# A minibinder against a Tolypothrix peptidase domain-containing protein

The starting design was a 93-residue minibinder that laid its first helix across strands and loops of the target, a peptidase domain-containing protein from Tolypothrix sp. NIES-4075. All structures and binding effects described here were computed, and none was measured in a laboratory.

Target, possibly one domain of the protein: MLASGLRGYTLTHEPMIDALDRGRSDYITINLRAGTSYGIVGVCDRDCQDLDIALYDSRGNLITSDLEDDDIPAITINPSRSGTYRVRVDMANCNTNACYYGIGVFGQ

Starting binder: EFFFILKGGKFRIDLKDFSPSQVLLVVRFILAMYERFNRRHGRNPDPEDRSEVFSRMFEKMPKFFDRDVDDGDFNDVVDEAVDDFEEWYRRLQ

A model of the two together, with the target as the first chain:
């Protein structure tokens, strides 16, 4: 049931895959276009219990987040401005020292 | 055009025509490969390892496209692919 809310969307960025230690965060820079609706979805491995994502504009302002206690966080956004945005990924809970995660970015 | 390069590896796929669910399924398989490989070998797979394991998983992935994937079936596919890779690797020793 992955990405059930993204019917009609297509991949706009190469999927991003990395690992994070439990309790650590990482930031990924992406360029988004005004006028496109985007879905940003995180997935992680079987040891991951809670992955959080948040989106920031180029000035560091929080735009939206998915901080629910789940392992498939998703946010949607219609950017008001084209340009650089940052995705913060938090490995909020991982049963091992580190877990693998992936980020997909889709547009319509 | 997008392709998912396992950085430094030879295996490439073109994700251009994949739906979001299919893309995320591919990503899930890759994460599981990394997890199993790291569990068994104590390190991330190198580019050649990734290419070999993923190509074996990719042969099995289409049966999961466009439907919900049972966790048991998903894990079986990943474990089988890693097992097949490890048997292949032993033959090279």
């Amino acid at each position: 049931m992955l990405a059930s809310g993204l019917r009609g969307y297509t991949l706009t960025h190469e999927p991003m895959i990395d690992a994070l230690d439990r309790g650590r965060s990482d930031y990924i820079t992406i360029n988004l276009r005004a006028g496109t609706s985007y879905g940003i979805v995180g997935v992680c491995d079987r040891d991951c219990q809670d992955l959080d994502i948040a989106l920031y504009d180029s000035r560091g302002n929080l735009i939206t987040s998915d901080l629910e206690d789940d392992d498939i966080p998703a946010i949607t956004i219609n950017p008001s401005r084209s340009g650089t945005y940052r995705v913060r990924v938090d490995m909020a809970n991982c049963n091992t020292n580190a877990c693998y995660y992936g980020i997909g970015v889709f547009g319509q | 055009e997008f392709f998912f390069i396992l950085k430094g590896g030879k295996f490439r796929i073109d994700l251009k025509d994949f739906s979001p669910s299919q893309v995320l399924l591919v990503v899930r398989f890759i994460l599981a490969m990394y997890e199993r490989f790291n569990r068994r070998h104590g390190r991330n797979p190198d580019p050649e390892d990734r290419s070999e394991v993923f190509s074996r998983m990719f042969e099995k992935m289409p049966k999961f496209f466009d439907r919900d994937v049972d966790d048991g079936d998903f894990n079986d596919v990943v474990d089988e692919a890693v097992d097949d890779f490890e048997e292949w690797y032993r033959r090279l020793q």

At the start of that helix, binder Pro20, Val23 and Leu24 gathered around target Phe106. Farther along, binder Val27, Ile30, Leu31 and Tyr34 covered target Ile17, and binder Glu35 formed a salt bridge with target Arg46. Beside the helix, binder Phe2, Phe4 and Leu15 lay against the target loop from Leu11 to Pro15.

Each mutant was made from, and compared with, the best design so far, called the baseline.

## The helix face from target Phe106 to Tyr100

Taken alone, changing binder proline 20 to aspartate was predicted to weaken binding greatly. Proline had rested against target Leu6, Tyr9 and Phe106, and the mutant could not be placed with confidence. This patch probably suited a compact nonpolar ring better than a charge, which is costly to remove from water.

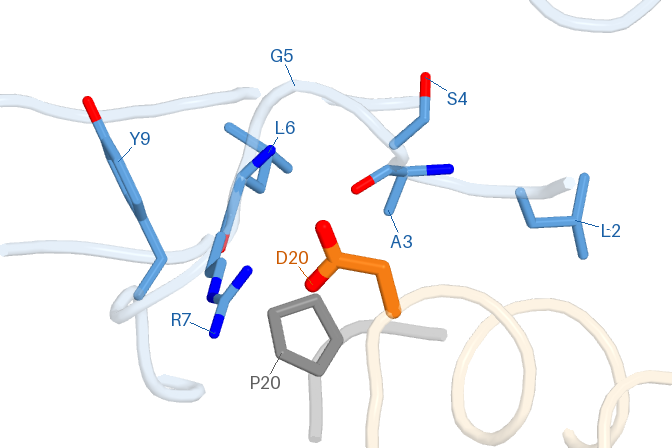
Proline 20 to aspartate, overlaid on the baseline pose near target Leu6 and Tyr9, with the old side chain gray, the new one orange and target residues blue. These views use one predicted model apiece and draw its polar contacts as dashes; the description keeps to bonds found in a majority of the models.

Changing binder proline 20 to arginine, glutamate 35 to aspartate, arginine 36 to lysine and asparagine 38 to tryptophan made the modelled binder far less sticky. No reliable pose emerged. Position 20 again carried a charge, and the shorter aspartate may have reached target Arg46 less easily.

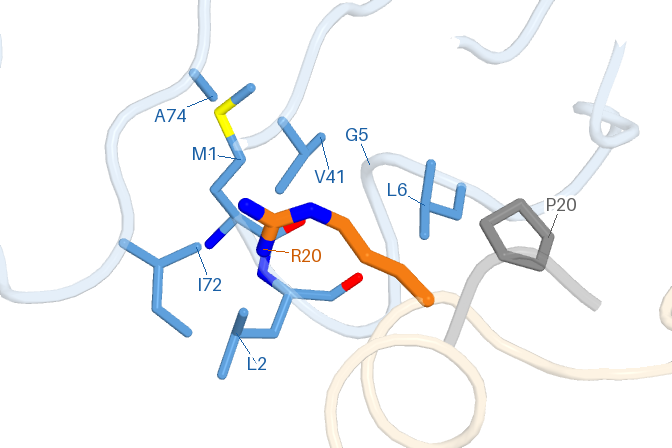
Proline 20 to arginine, near target Leu2, Leu6 and Val41.

Changing binder phenylalanine 4 to tyrosine, isoleucine 5 to phenylalanine, leucine 31 to serine and tyrosine 34 to leucine left predicted binding much looser. Leucine 31 had nestled among target Ile17, Val43, Cys44, Tyr100 and Tyr101, a largely hydrophobic site that the small, polar serine only grazed. The pose shifted, with binder position 4 leaving target Pro15 and binder Asn44 losing its packing against target Tyr100.

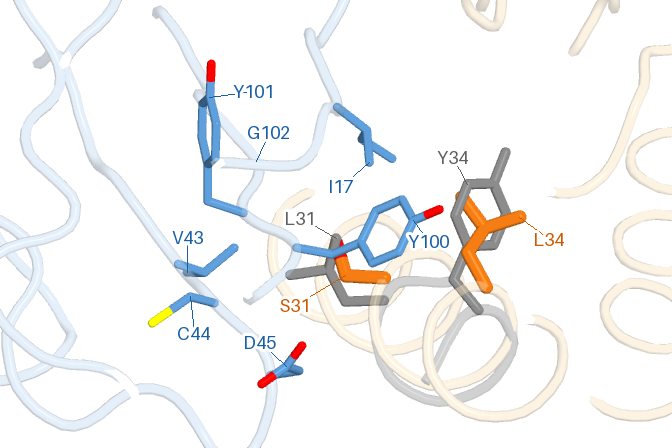
Leucine 31 to serine and tyrosine 34 to leucine, near target Ile17, Tyr100 and Tyr101.

With serine 21 changed to glycine, leucine 24 to tyrosine, valine 27 to isoleucine and leucine 31 to phenylalanine, the binder was predicted to grip far worse. Its placement was uncertain. Larger side chains may have crowded the surface around target Val41, Val43 and Ile17, while glycine may have loosened the helix.

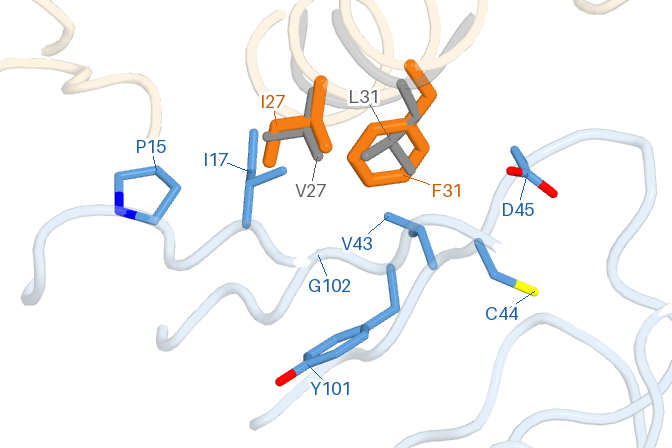
Leucine 31 to phenylalanine and valine 27 to isoleucine, near target Pro15, Ile17 and Val43.

Changing binder phenylalanine 2 to histidine, arginine 28 to glutamine, leucine 31 to arginine and asparagine 44 to alanine sharply reduced computed binding potency. No convincing complex formed. A charge in leucine's hydrophobic site was a plausible cause, although alanine also could not make asparagine's hydrogen bond to target Tyr100.

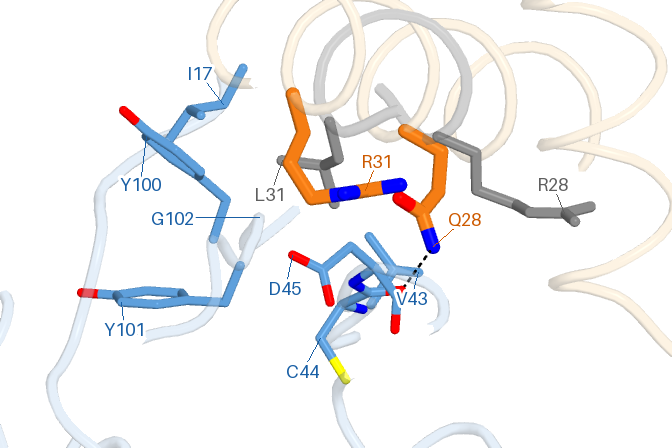
Leucine 31 to arginine and arginine 28 to glutamine, near target Val43, Cys44 and Tyr100.

Taken together, changing binder isoleucine 5 to arginine, lysine 7 to arginine, leucine 31 to valine and alanine 32 to glycine was predicted to tighten binding. Where isoleucine had only brushed target Glu14, binder Arg5 formed a salt bridge. Binder Val31 kept most of leucine's partners, exchanging target Val43 for Asp45, and binder Val27 gained contact with target Gly102. Binder positions 7 and 32 made no lasting contact. The charge pair or valine's compact shape may have helped, but neither was tested alone. All four changes entered the baseline.

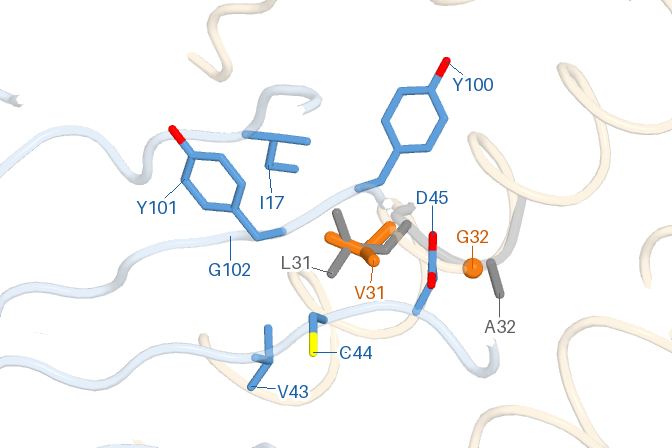
Leucine 31 to valine and alanine 32 to glycine, near target Ile17, Val43 and Asp45.

## The target's Leu11 loop and neighboring strands

Changing binder phenylalanine 2 to isoleucine, arginine 7 to asparagine, arginine 28 to lysine and aspartate 70 to serine rendered the binder less sticky in the model. Isoleucine kept target Leu11 and Thr12 but lost target His13, which the larger ring had reached. Binder Lys28 preserved arginine's hydrogen bond to the backbone of target Cys44. Elsewhere, binder Glu35 lost its salt bridge, so the cost may have been spread across the interface.

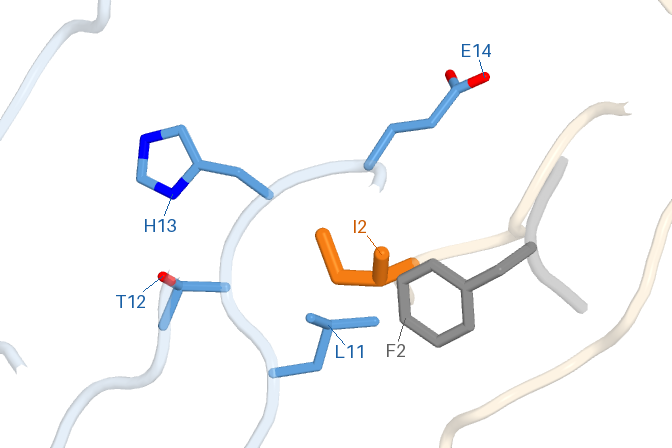
Phenylalanine 2 to isoleucine beside target Leu11, Thr12 and His13, with the baseline overlaid on the new pose.

Changing binder phenylalanine 4 to asparagine, leucine 24 to isoleucine, aspartate 79 to arginine and aspartate 83 to asparagine left expected binding much weaker. Binder Asn4 lost the ring's contacts with target Pro15 and Ile17, while binder Ile24 kept target Val41 and Phe106 but lost Leu2. The pose moved, and binder Phe2 came away from target Leu11 and Thr12, suggesting that binder Phe4 had helped anchor this edge.

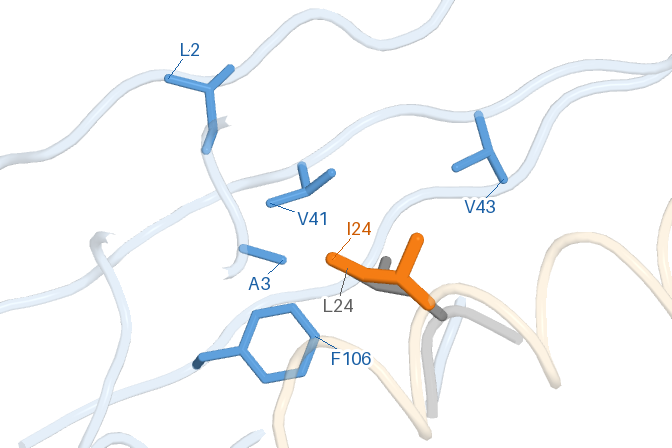
Leucine 24 to isoleucine, near target Leu2, Val41 and Phe106.

With valine 27 changed to leucine, the binder's predicted grip worsened. Valine had touched target Pro15, Ile17 and Gly102. Leucine gave up target Pro15 and reached target Val43 and Ile103, while binder Arg7 gained a hydrogen bond to the backbone of target Ala19. Since these additions did not compensate, shape probably mattered more than reach.

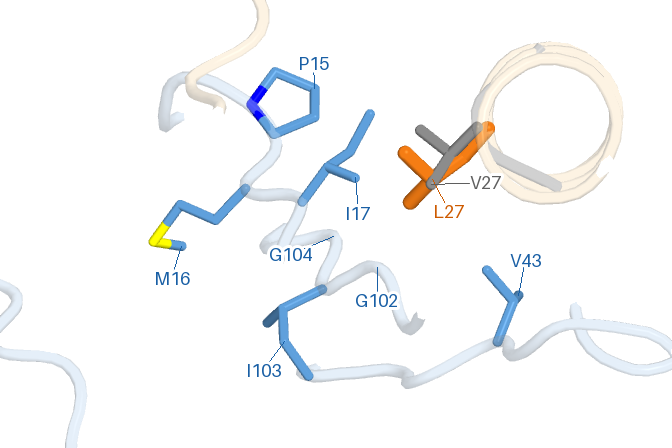
Valine 27 to leucine, near target Pro15, Ile17 and Ile103.

Changing binder phenylalanine 3 to tryptophan, leucine 15 to glutamine, leucine 24 to lysine and arginine 36 to leucine made the binder far less potent in the prediction. No dependable pose remained. The original leucines had covered target Leu11, Pro15, Val41 and Phe106, nonpolar surfaces that presumably offered little to an amide or a charge.

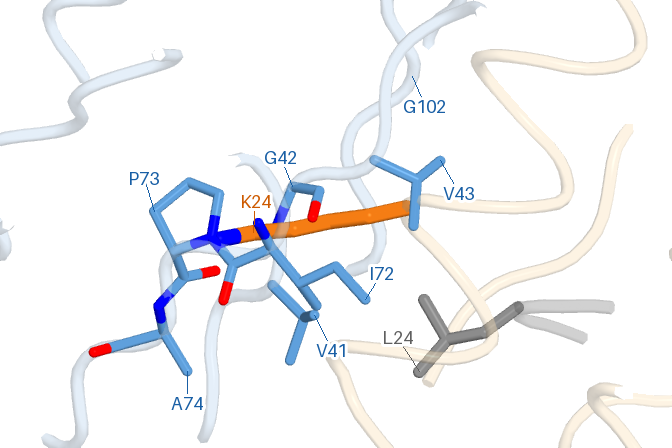
Leucine 24 to lysine, overlaid on the baseline pose near target Val41, Val43 and Ile72.

On its own, changing binder valine 23 to leucine was predicted to loosen binding greatly. Valine had fitted against target Leu11 and Phe106, whereas the mutant had no trustworthy placement. Both residues are hydrophobic, so leucine's extra length or different branching was the likely problem.

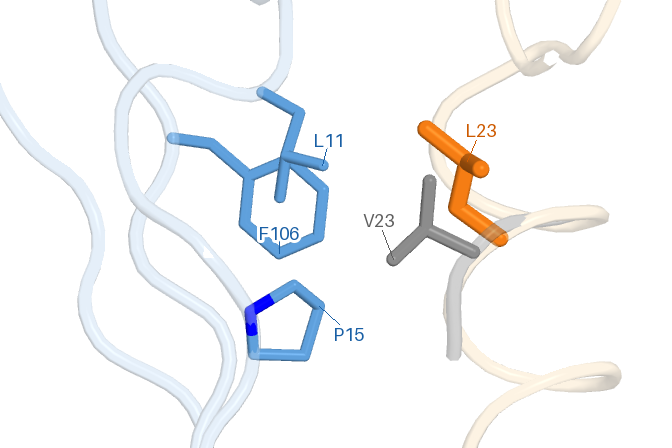
Valine 23 to leucine, near target Leu11, Pro15 and Phe106.

Changing binder phenylalanine 4 to valine, leucine 6 to tyrosine, valine 27 to tyrosine and aspartate 83 to tyrosine made the modelled binder much less sticky. Its pose was unresolved. Binder positions 4 and 27 had both touched target Pro15 and Ile17, and shrinking one while enlarging the other may have spoiled that fit.

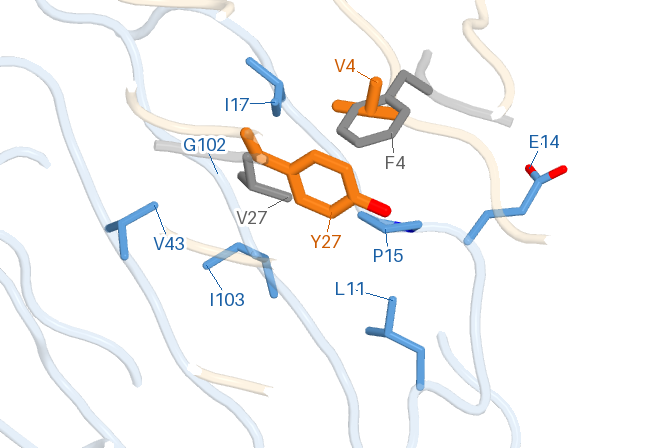
Valine 27 to tyrosine and phenylalanine 4 to valine, near target Pro15, Ile17 and Gly102.

## The rim around target Arg46 and Tyr100

Changing binder glutamate 35 to glutamine left predicted binding less tight. Glutamate had paired with target Arg46 despite the nearby negative charge of target Asp47. Neutral glutamine instead made hydrogen bonds to target Asp47 and Thr96 and to the backbone of target Ala98 and Tyr100, while binder Arg36 stopped packing against target Arg46. The salt bridge and its neighboring packing were apparently worth more than the new bonds.

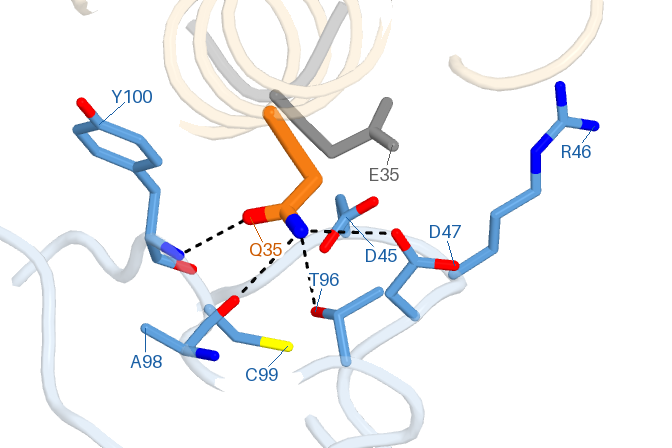
Glutamate 35 to glutamine, near target Arg46, Asp47 and Thr96.

With asparagine 38 changed to glutamate, the binder was predicted to grip better. Both side chains lay against target Tyr100, and elsewhere binder Phe74 gained contact with target Val43. The local contacts did not explain the gain, though glutamate generally suits a helix better than asparagine does. This change joined the baseline.

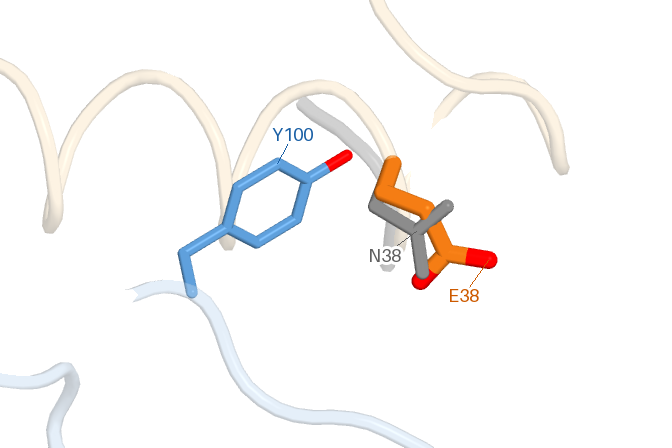
Asparagine 38 to glutamate, beside target Tyr100.

## The hydrophobic surface around target Val41 and Ile17

Changing binder phenylalanine 2 to alanine, leucine 24 to valine, arginine 36 to aspartate and proline 45 to valine greatly lowered predicted binding potency. The mutant could not be positioned reliably. Smaller side chains at binder positions 2 and 24 may have left gaps over the target's Leu11 loop, Val41 and Phe106.

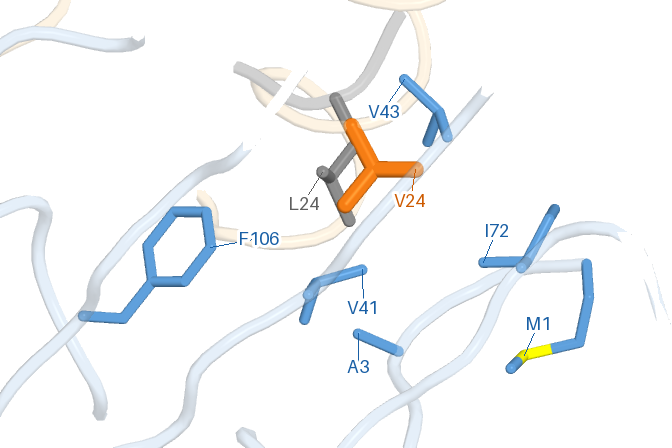
Leucine 24 to valine, near target Val41, Val43 and Phe106.

Together, changing binder proline 20 to isoleucine, leucine 24 to tyrosine, valine 27 to histidine and valine 31 to arginine was computed to weaken binding severely. No credible pose was found. The original residues had tracked the surface from target Phe106 to Tyr100, and their bulkier, mostly more polar replacements probably fitted it poorly.

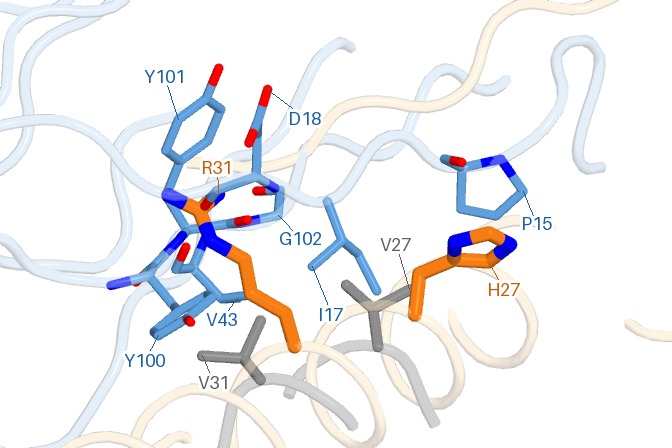
Valine 27 to histidine and valine 31 to arginine, overlaid on the baseline pose near target Pro15, Ile17 and Tyr100.

## The whole interface

The best design carried isoleucine 5 to arginine, lysine 7 to arginine, leucine 31 to valine, alanine 32 to glycine and asparagine 38 to glutamate. It had a confidently modelled interface and was predicted to bind better than the start.

Best binder: EFFFRLRGGKFRIDLKDFSPSQVLLVVRFIVGMYERFERRHGRNPDPEDRSEVFSRMFEKMPKFFDRDVDDGDFNDVVDEAVDDFEEWYRRLQ

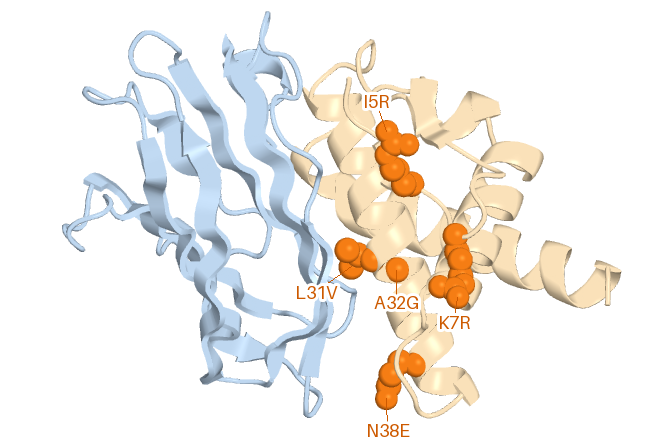
The whole complex, with the target pale blue, the binder pale orange and side chains that differ from the start as orange spheres.

The predictions favored a closely fitted nonpolar face on the binder helix: proline at 20, valine at 23 and leucine at 24 around target Phe106, then valines at 27 and 31 with Ile30 and Tyr34 over target Ile17. Beside it, they favored binder Phe2, Phe4 and Leu15 against the target's Leu11 loop. At the edges they favored charges, with binder Arg5 facing target Glu14, binder Glu35 facing target Arg46, and binder Glu38 beside target Tyr100.

Single changes supported the preferences at binder positions 20, 23, 27, 35 and 38, while the rest were inferred from grouped changes or contacts alone. The predictions argued against putting charges in the hydrophobic face, lengthening valine 23 or 27, trimming phenylalanine 2 or 4, and trading the salt bridge to target Arg46 for neutral hydrogen bonds.